Biochemist: The target is an Hpt domain-containing protein from the Telluria group, possibly just one domain of it.

Target: MNASALSEFERLLGDETSPWFEYNLEMASESLSAFVSEDWRGLQSKVLSFSACVQERCAEAVGDFGSNDGVAALTTLLASSPYLDVAAIAASQLDDMEIELPLSLRGKLQQLLDQLMARHSTRAEDVQRLISHLC

Starting minibinder, 89 residues: SRKRKIAKAFNRFWDVYSKYFKKRGEPPPYSEEEAFKLVEEAENLPETLKEIVREVKDEQVKRELFAIFRKAFPEDFEGYTTEELVSNN

In silico complex, binder last:
Amino acid sequence: MNASALSEFERLLGDETSPWFEYNLEMASESLSAFVSEDWRGLQSKVLSFSACVQERCAEAVGDFGSNDGVAALTTLLASSPYLDVAAIAASQLDDMEIELPLSLRGKLQQLLDQLMARHSTRAEDVQRLISHLC
Amino acid sequence: SRKRKIAKAFNRFWDVYSKYFKKRGEPPPYSEEEAFKLVEEAENLPETLKEIVREVKDEQVKRELFAIFRKAFPEDFEGYTTEELVSNN
């Protein structure tokens, strides 16, 4: 079969009209095991074009899979997504993976932290830890 | 660590839980901070979760809320079926 692993992943993420239960997350996460370098690069290049819903699901699935290959896509979502919830989810995933982000992200992370603290989000601690380990 | 695993599962749990009440135009019965503290301090995680989700009336949403923590802490759910967890009894 010549369908790309990236296309299959995107299909599993669905859209706002499709369900997103733990089972769906697991299937999407497991599909990433078929990704090669080209698929990861393709995902990174497309991820900001996804709807807010699909960006959230992508961040969840890539983080659940937990491979360092997904760090670029998650970092892109953190740094450049226009959606607060997407950036927060991406940050939590990178924190869980214990990734040390570049110092150039300090401003974005501080801005995100301020927003999460204002809404009393439990994700604020995740962002605090990322800031503490900037390199 | 167990503390970090709890926080990870709770982040997903809270996204589902809060969106349910937001769609209904109702405040959640617990604040995010209150619910997190209950889960963090839980001696019996399934029973604590049953209390937190008592006012969630959509069975599929309830099933999802338990599934998130069952995946993270399957041993804590030993002896429970999904049907028992979603029951209000």

Where is the site?

Structural biologist: It is a largely helical, acidic surface, running from the target's F21 and E22 past E56, E60, D95 and D96 to the stretch from H120 to R129. All structures and outcomes here are computed, with each change judged from a predicted interface rather than measured. Each design builds on the parent sequence, the best so far.

Biochemist: What does E59K do, in the binder's fourth helix?

Structural biologist: It ties with the parent sequence in silico. Neither side chain keeps steady contact with the target, which probably explains why reversing the charge goes unnoticed.

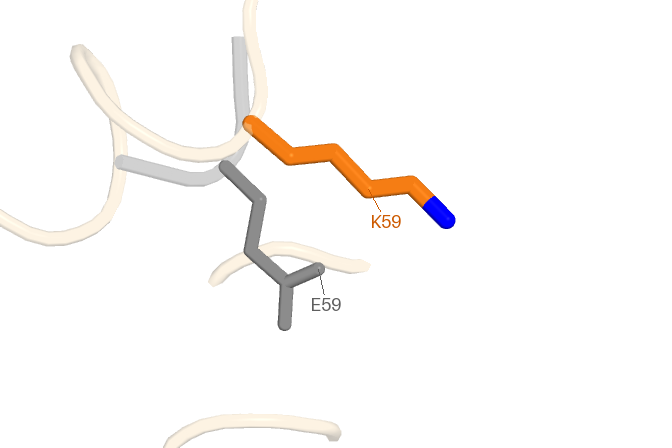
E59K, with no target residue near enough to draw; close-ups show old side chains gray, new ones orange and target residues blue. Here and below, any dashes link polar atoms that lie close in one sampled model; the discussion ignores those that don't recur across predictions.

Biochemist: And I68V, in the same helix?

Structural biologist: Performance is about level. Isoleucine and the smaller valine both merely graze the target's E22.

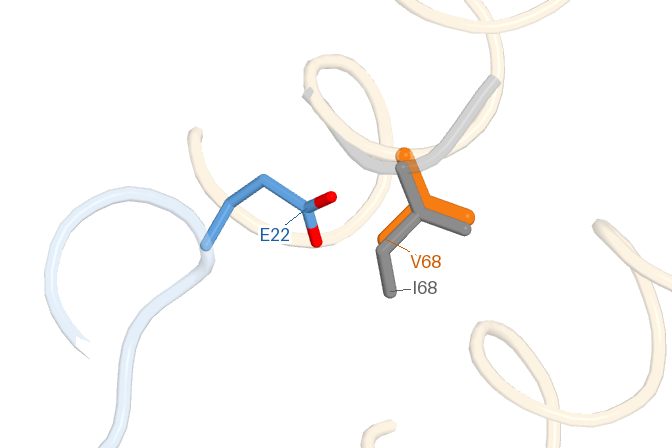
I68V beside target E22.

Biochemist: What about R12Y with D15Y, in the first helix?

Structural biologist: The pair underperforms badly in silico. Binder R12 forms salt bridges to target E22 and E60 and rests against L25, while binder D15 pairs with target R123. Tyrosines cannot supply those charges, and the model finds no reliable binding arrangement. Neither change can be blamed individually.

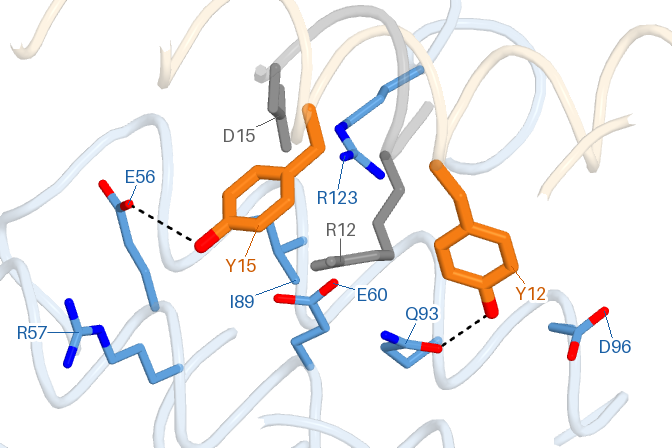
R12Y and D15Y with target residues including E56, E60 and R123.

Biochemist: How does A67K fare, in the fourth helix?

Structural biologist: It outperforms the parent sequence in silico and is carried forward. Alanine has no lasting contact, whereas lysine reaches target E22, and binder I68 now packs there too. Binder E64 stops packing on E22, and binder K71 loses its salt bridges to target E22 and D64. A long, positive side chain plausibly suits this acidic patch enough to compensate.

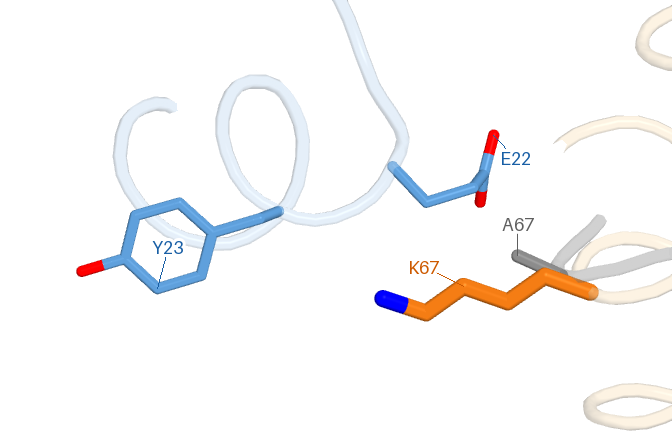
A67K near target E22 and Y23.

Biochemist: And E33Y, in the second helix?

Structural biologist: It roughly matches the parent sequence. Glutamate hydrogen-bonds to and packs against target H120, while tyrosine only brushes T122. Two binder links to target R123 also disappear, without evident cost.

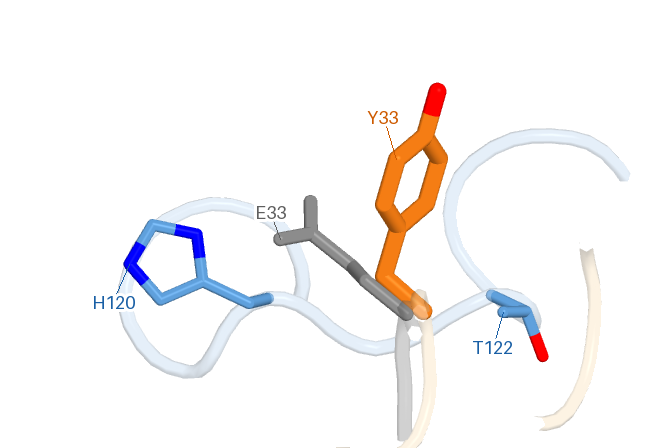
E33Y with target H120 and T122.

Biochemist: What happens with K19R, in the first helix?

Structural biologist: It underperforms by a wide margin in silico. Lysine forms a salt bridge with target E56, which arginine hardly reaches, and binder N11 loses its backbone hydrogen bond to target R123. The charge is unchanged, so the shape of the charged group seems to matter.

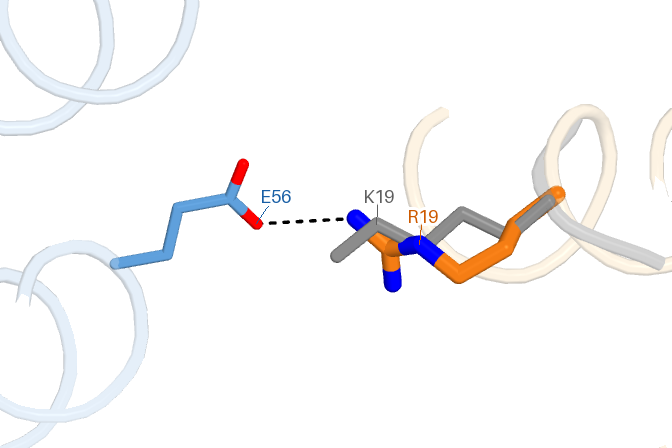
K19R beside target E56.

Biochemist: And R12K?

Structural biologist: In silico, it underperforms heavily. Lysine pairs with target D64, giving up arginine's contacts with target E22, E60 and L25. Binder E33 also lets go of target H120, and contacts around E22 reshuffle. Arginine's broad guanidinium group may span two carboxylates in a way lysine cannot.

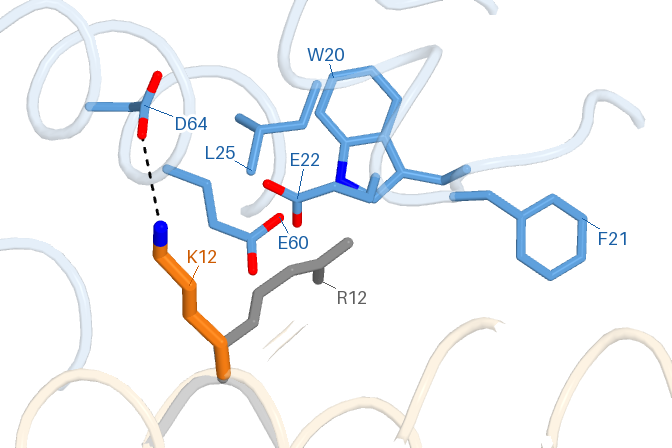
R12K among target E22, L25, E60 and D64.

Biochemist: What about R4E in the first helix, together with I68H?

Structural biologist: This design severely underperforms in silico. In the parent sequence, R4 pairs with target D95 and lies against R129, while I68 packs on target E22. After the changes, no dependable complex is predicted. Glutamate could repel D95, or histidine could fit poorly, but the design cannot separate these possibilities.

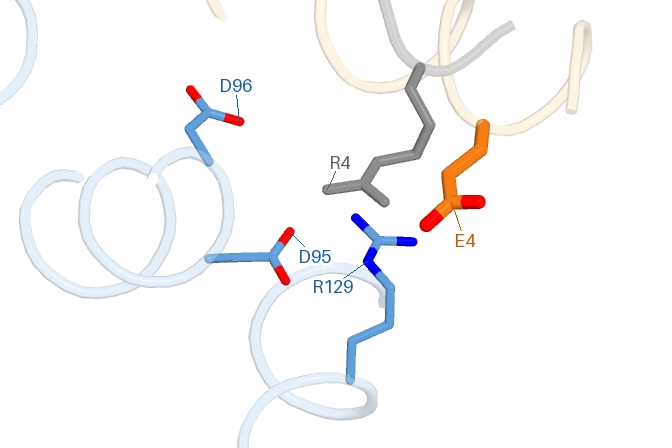
R4E near target D95, D96 and R129.

Biochemist: How does K67H compare?

Structural biologist: It underperforms in silico. Histidine still packs on target E22, and binder E64 and K71 regain contacts there, though binder N11 loses its backbone bond to target R123. Being shorter and mostly neutral, histidine probably complements the acidic patch less well.

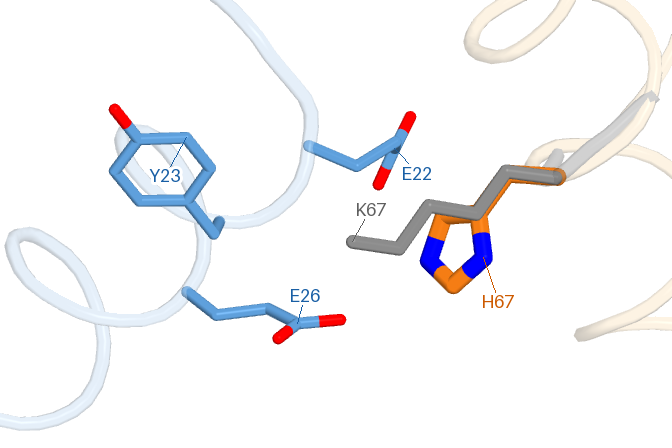
K67H with target E22, Y23 and E26.

Biochemist: And N11L, in the first helix?

Structural biologist: The design underperforms sharply in silico. Asparagine hydrogen-bonds to target D126 and makes that backbone bond with R123. Leucine packs against target T122 and R123 but forms neither bond, suggesting that packing cannot replace polar contacts here.

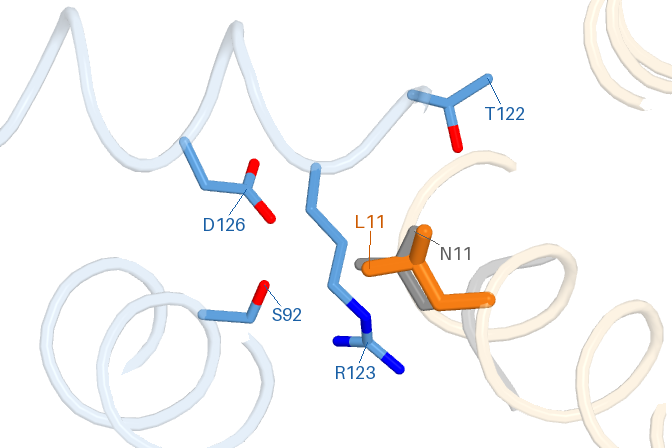
N11L with target T122, R123 and D126.

Biochemist: What about N11Q?

Structural biologist: Glutamine outperforms asparagine in silico and joins the parent sequence. It hydrogen-bonds to target R123, D126 and the backbone of T122, while still packing on R123. The extra methylene apparently positions the amide better, even though binder D15 loses its salt bridge to R123 and binder E33 its hydrogen bond to target H120.

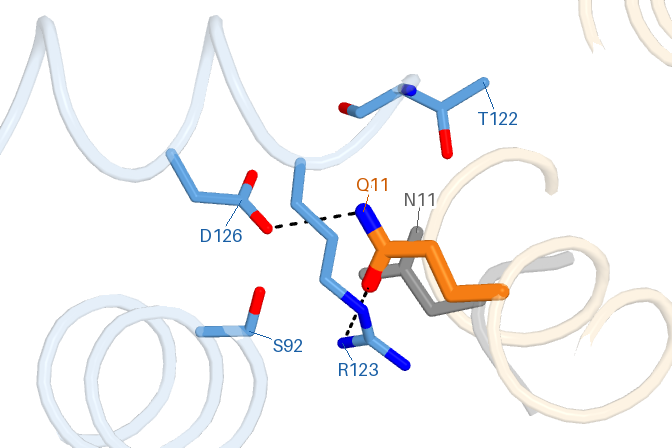
N11Q with target T122, R123 and D126.

Biochemist: And R12V?

Structural biologist: It greatly underperforms the parent sequence in silico. Short, uncharged valine holds no steady contact, so the salt bridges to target E22 and E60 vanish. Binder K8 gains bridges to target D95 and D126, apparently too little to compensate.

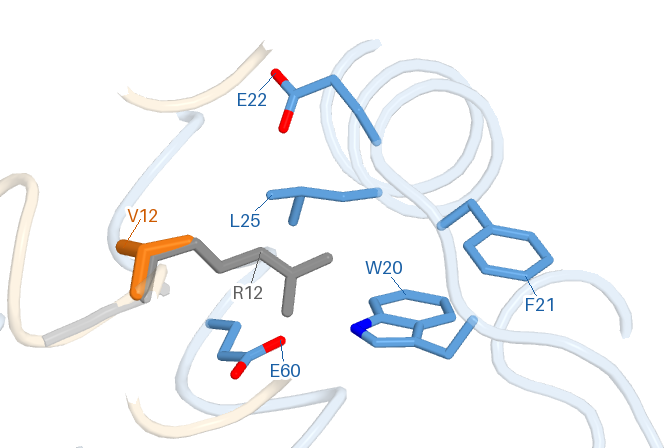
R12V near target E22, L25 and E60.

Biochemist: What does K8R do, in the first helix?

Structural biologist: The computed result is essentially unchanged. Both residues lie against target D96 and form a salt bridge with it, so either positive group seems to serve. Binder R4 adds a hydrogen bond to the backbone of target D95, with no clear benefit.

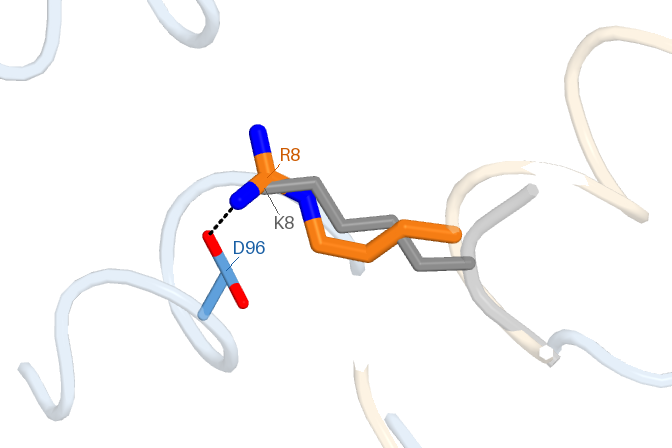
K8R beside target D96.

Biochemist: And R4K?

Structural biologist: It performs on a par with the parent sequence. Lysine only skims target D96 and E98, dropping arginine's salt bridge to D95 and packing on R129. Relief from repulsion by the positive R129 may offset those losses.

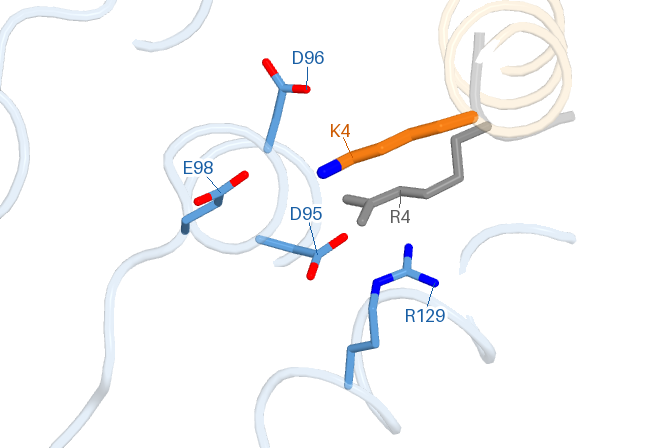
R4K among target D95, D96, E98 and R129.

Biochemist: What about Q60E with E64D, both in the binder's fourth helix?

Structural biologist: Together they outperform the parent sequence in silico, and both are kept. The two positions still pack on target F21, and binder position 64 still hydrogen-bonds to the backbone of target E22. Aspartate adds packing against E22, though it brings like charges close. These contacts do not clearly explain the gain, and neither change can be credited alone.

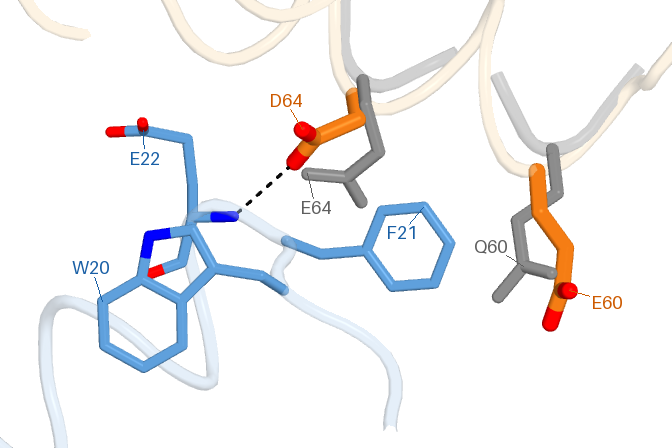
Q60E and E64D beside target W20, F21 and E22.

Biochemist: How does D15L fare?

Structural biologist: It comes out about even in silico. In this parent sequence, aspartate again pairs with target R123 but sits near the negative target E60. Leucine exchanges both the attraction and the repulsion for packing on target E60 and I89, seemingly a balanced trade.

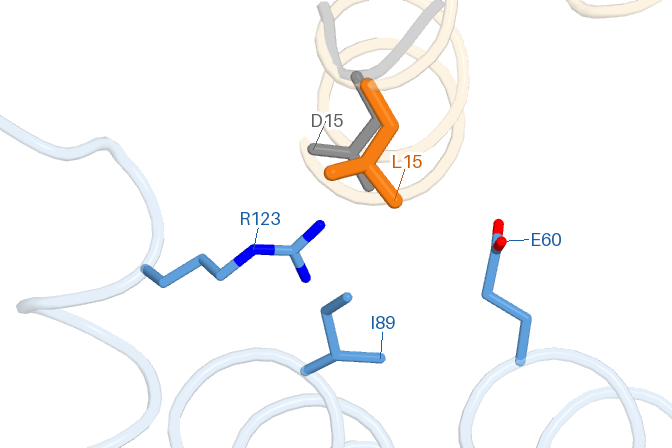
D15L with target E60, I89 and R123.

Biochemist: And E32Q, in the second helix?

Structural biologist: In silico, glutamine underperforms glutamate. It keeps the packing and hydrogen bonds to target T122, including the backbone bond, but loses contact with S121. That loss may contribute, and a neutral amide is also a weaker hydrogen-bond acceptor than a carboxylate.

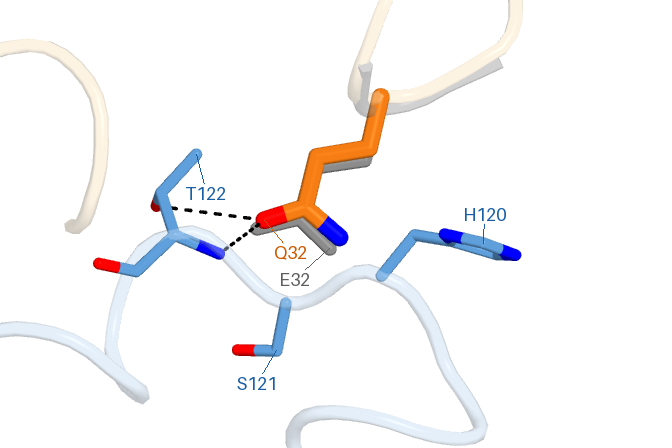
E32Q with target H120, S121 and T122.

Biochemist: Which design is best overall?

Structural biologist: The one carrying N11Q, Q60E, E64D and A67K. It far outperforms the starting design in silico, with a confidently predicted interface in which binder K67 and K71 both form salt bridges to target E26.

Final sequence: SRKRKIAKAFQRFWDVYSKYFKKRGEPPPYSEEEAFKLVEEAENLPETLKEIVREVKDEEVKRDLFKIFRKAFPEDFEGYTTEELVSNN

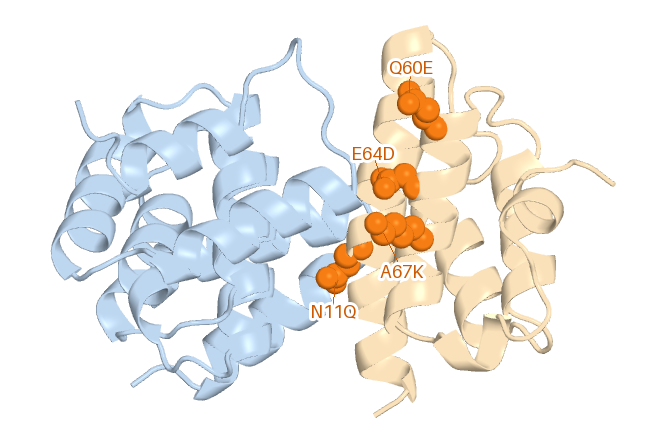
The final complex, with the target pale blue, the binder pale orange and side chains that differ from the start as orange spheres.

Biochemist: So what does this target want from a binder?

Structural biologist: The predictions favor particular positive side chains facing its acids: binder R12 between target E22 and E60, binder K19 at target E56, and binder K67 beside target E22 and E26. Either lysine or arginine serves at binder positions 4 and 8.

Around target T122, they favor hydrogen bonding from binder Q11 and E32. Binder F10 and F36 also pack there, though neither is varied. At target F21, binder E60 and D64 are favored as a pair. Binder positions 15, 33, 59 and 68 each tolerate the single change tried.

The predictions argue against replacing the binder's R12, putting leucine at position 11, or removing the charge at 32 or 67. They also disfavor assuming that lysine and arginine are interchangeable, since at binder positions 12 and 19 that swap carries a large computed cost.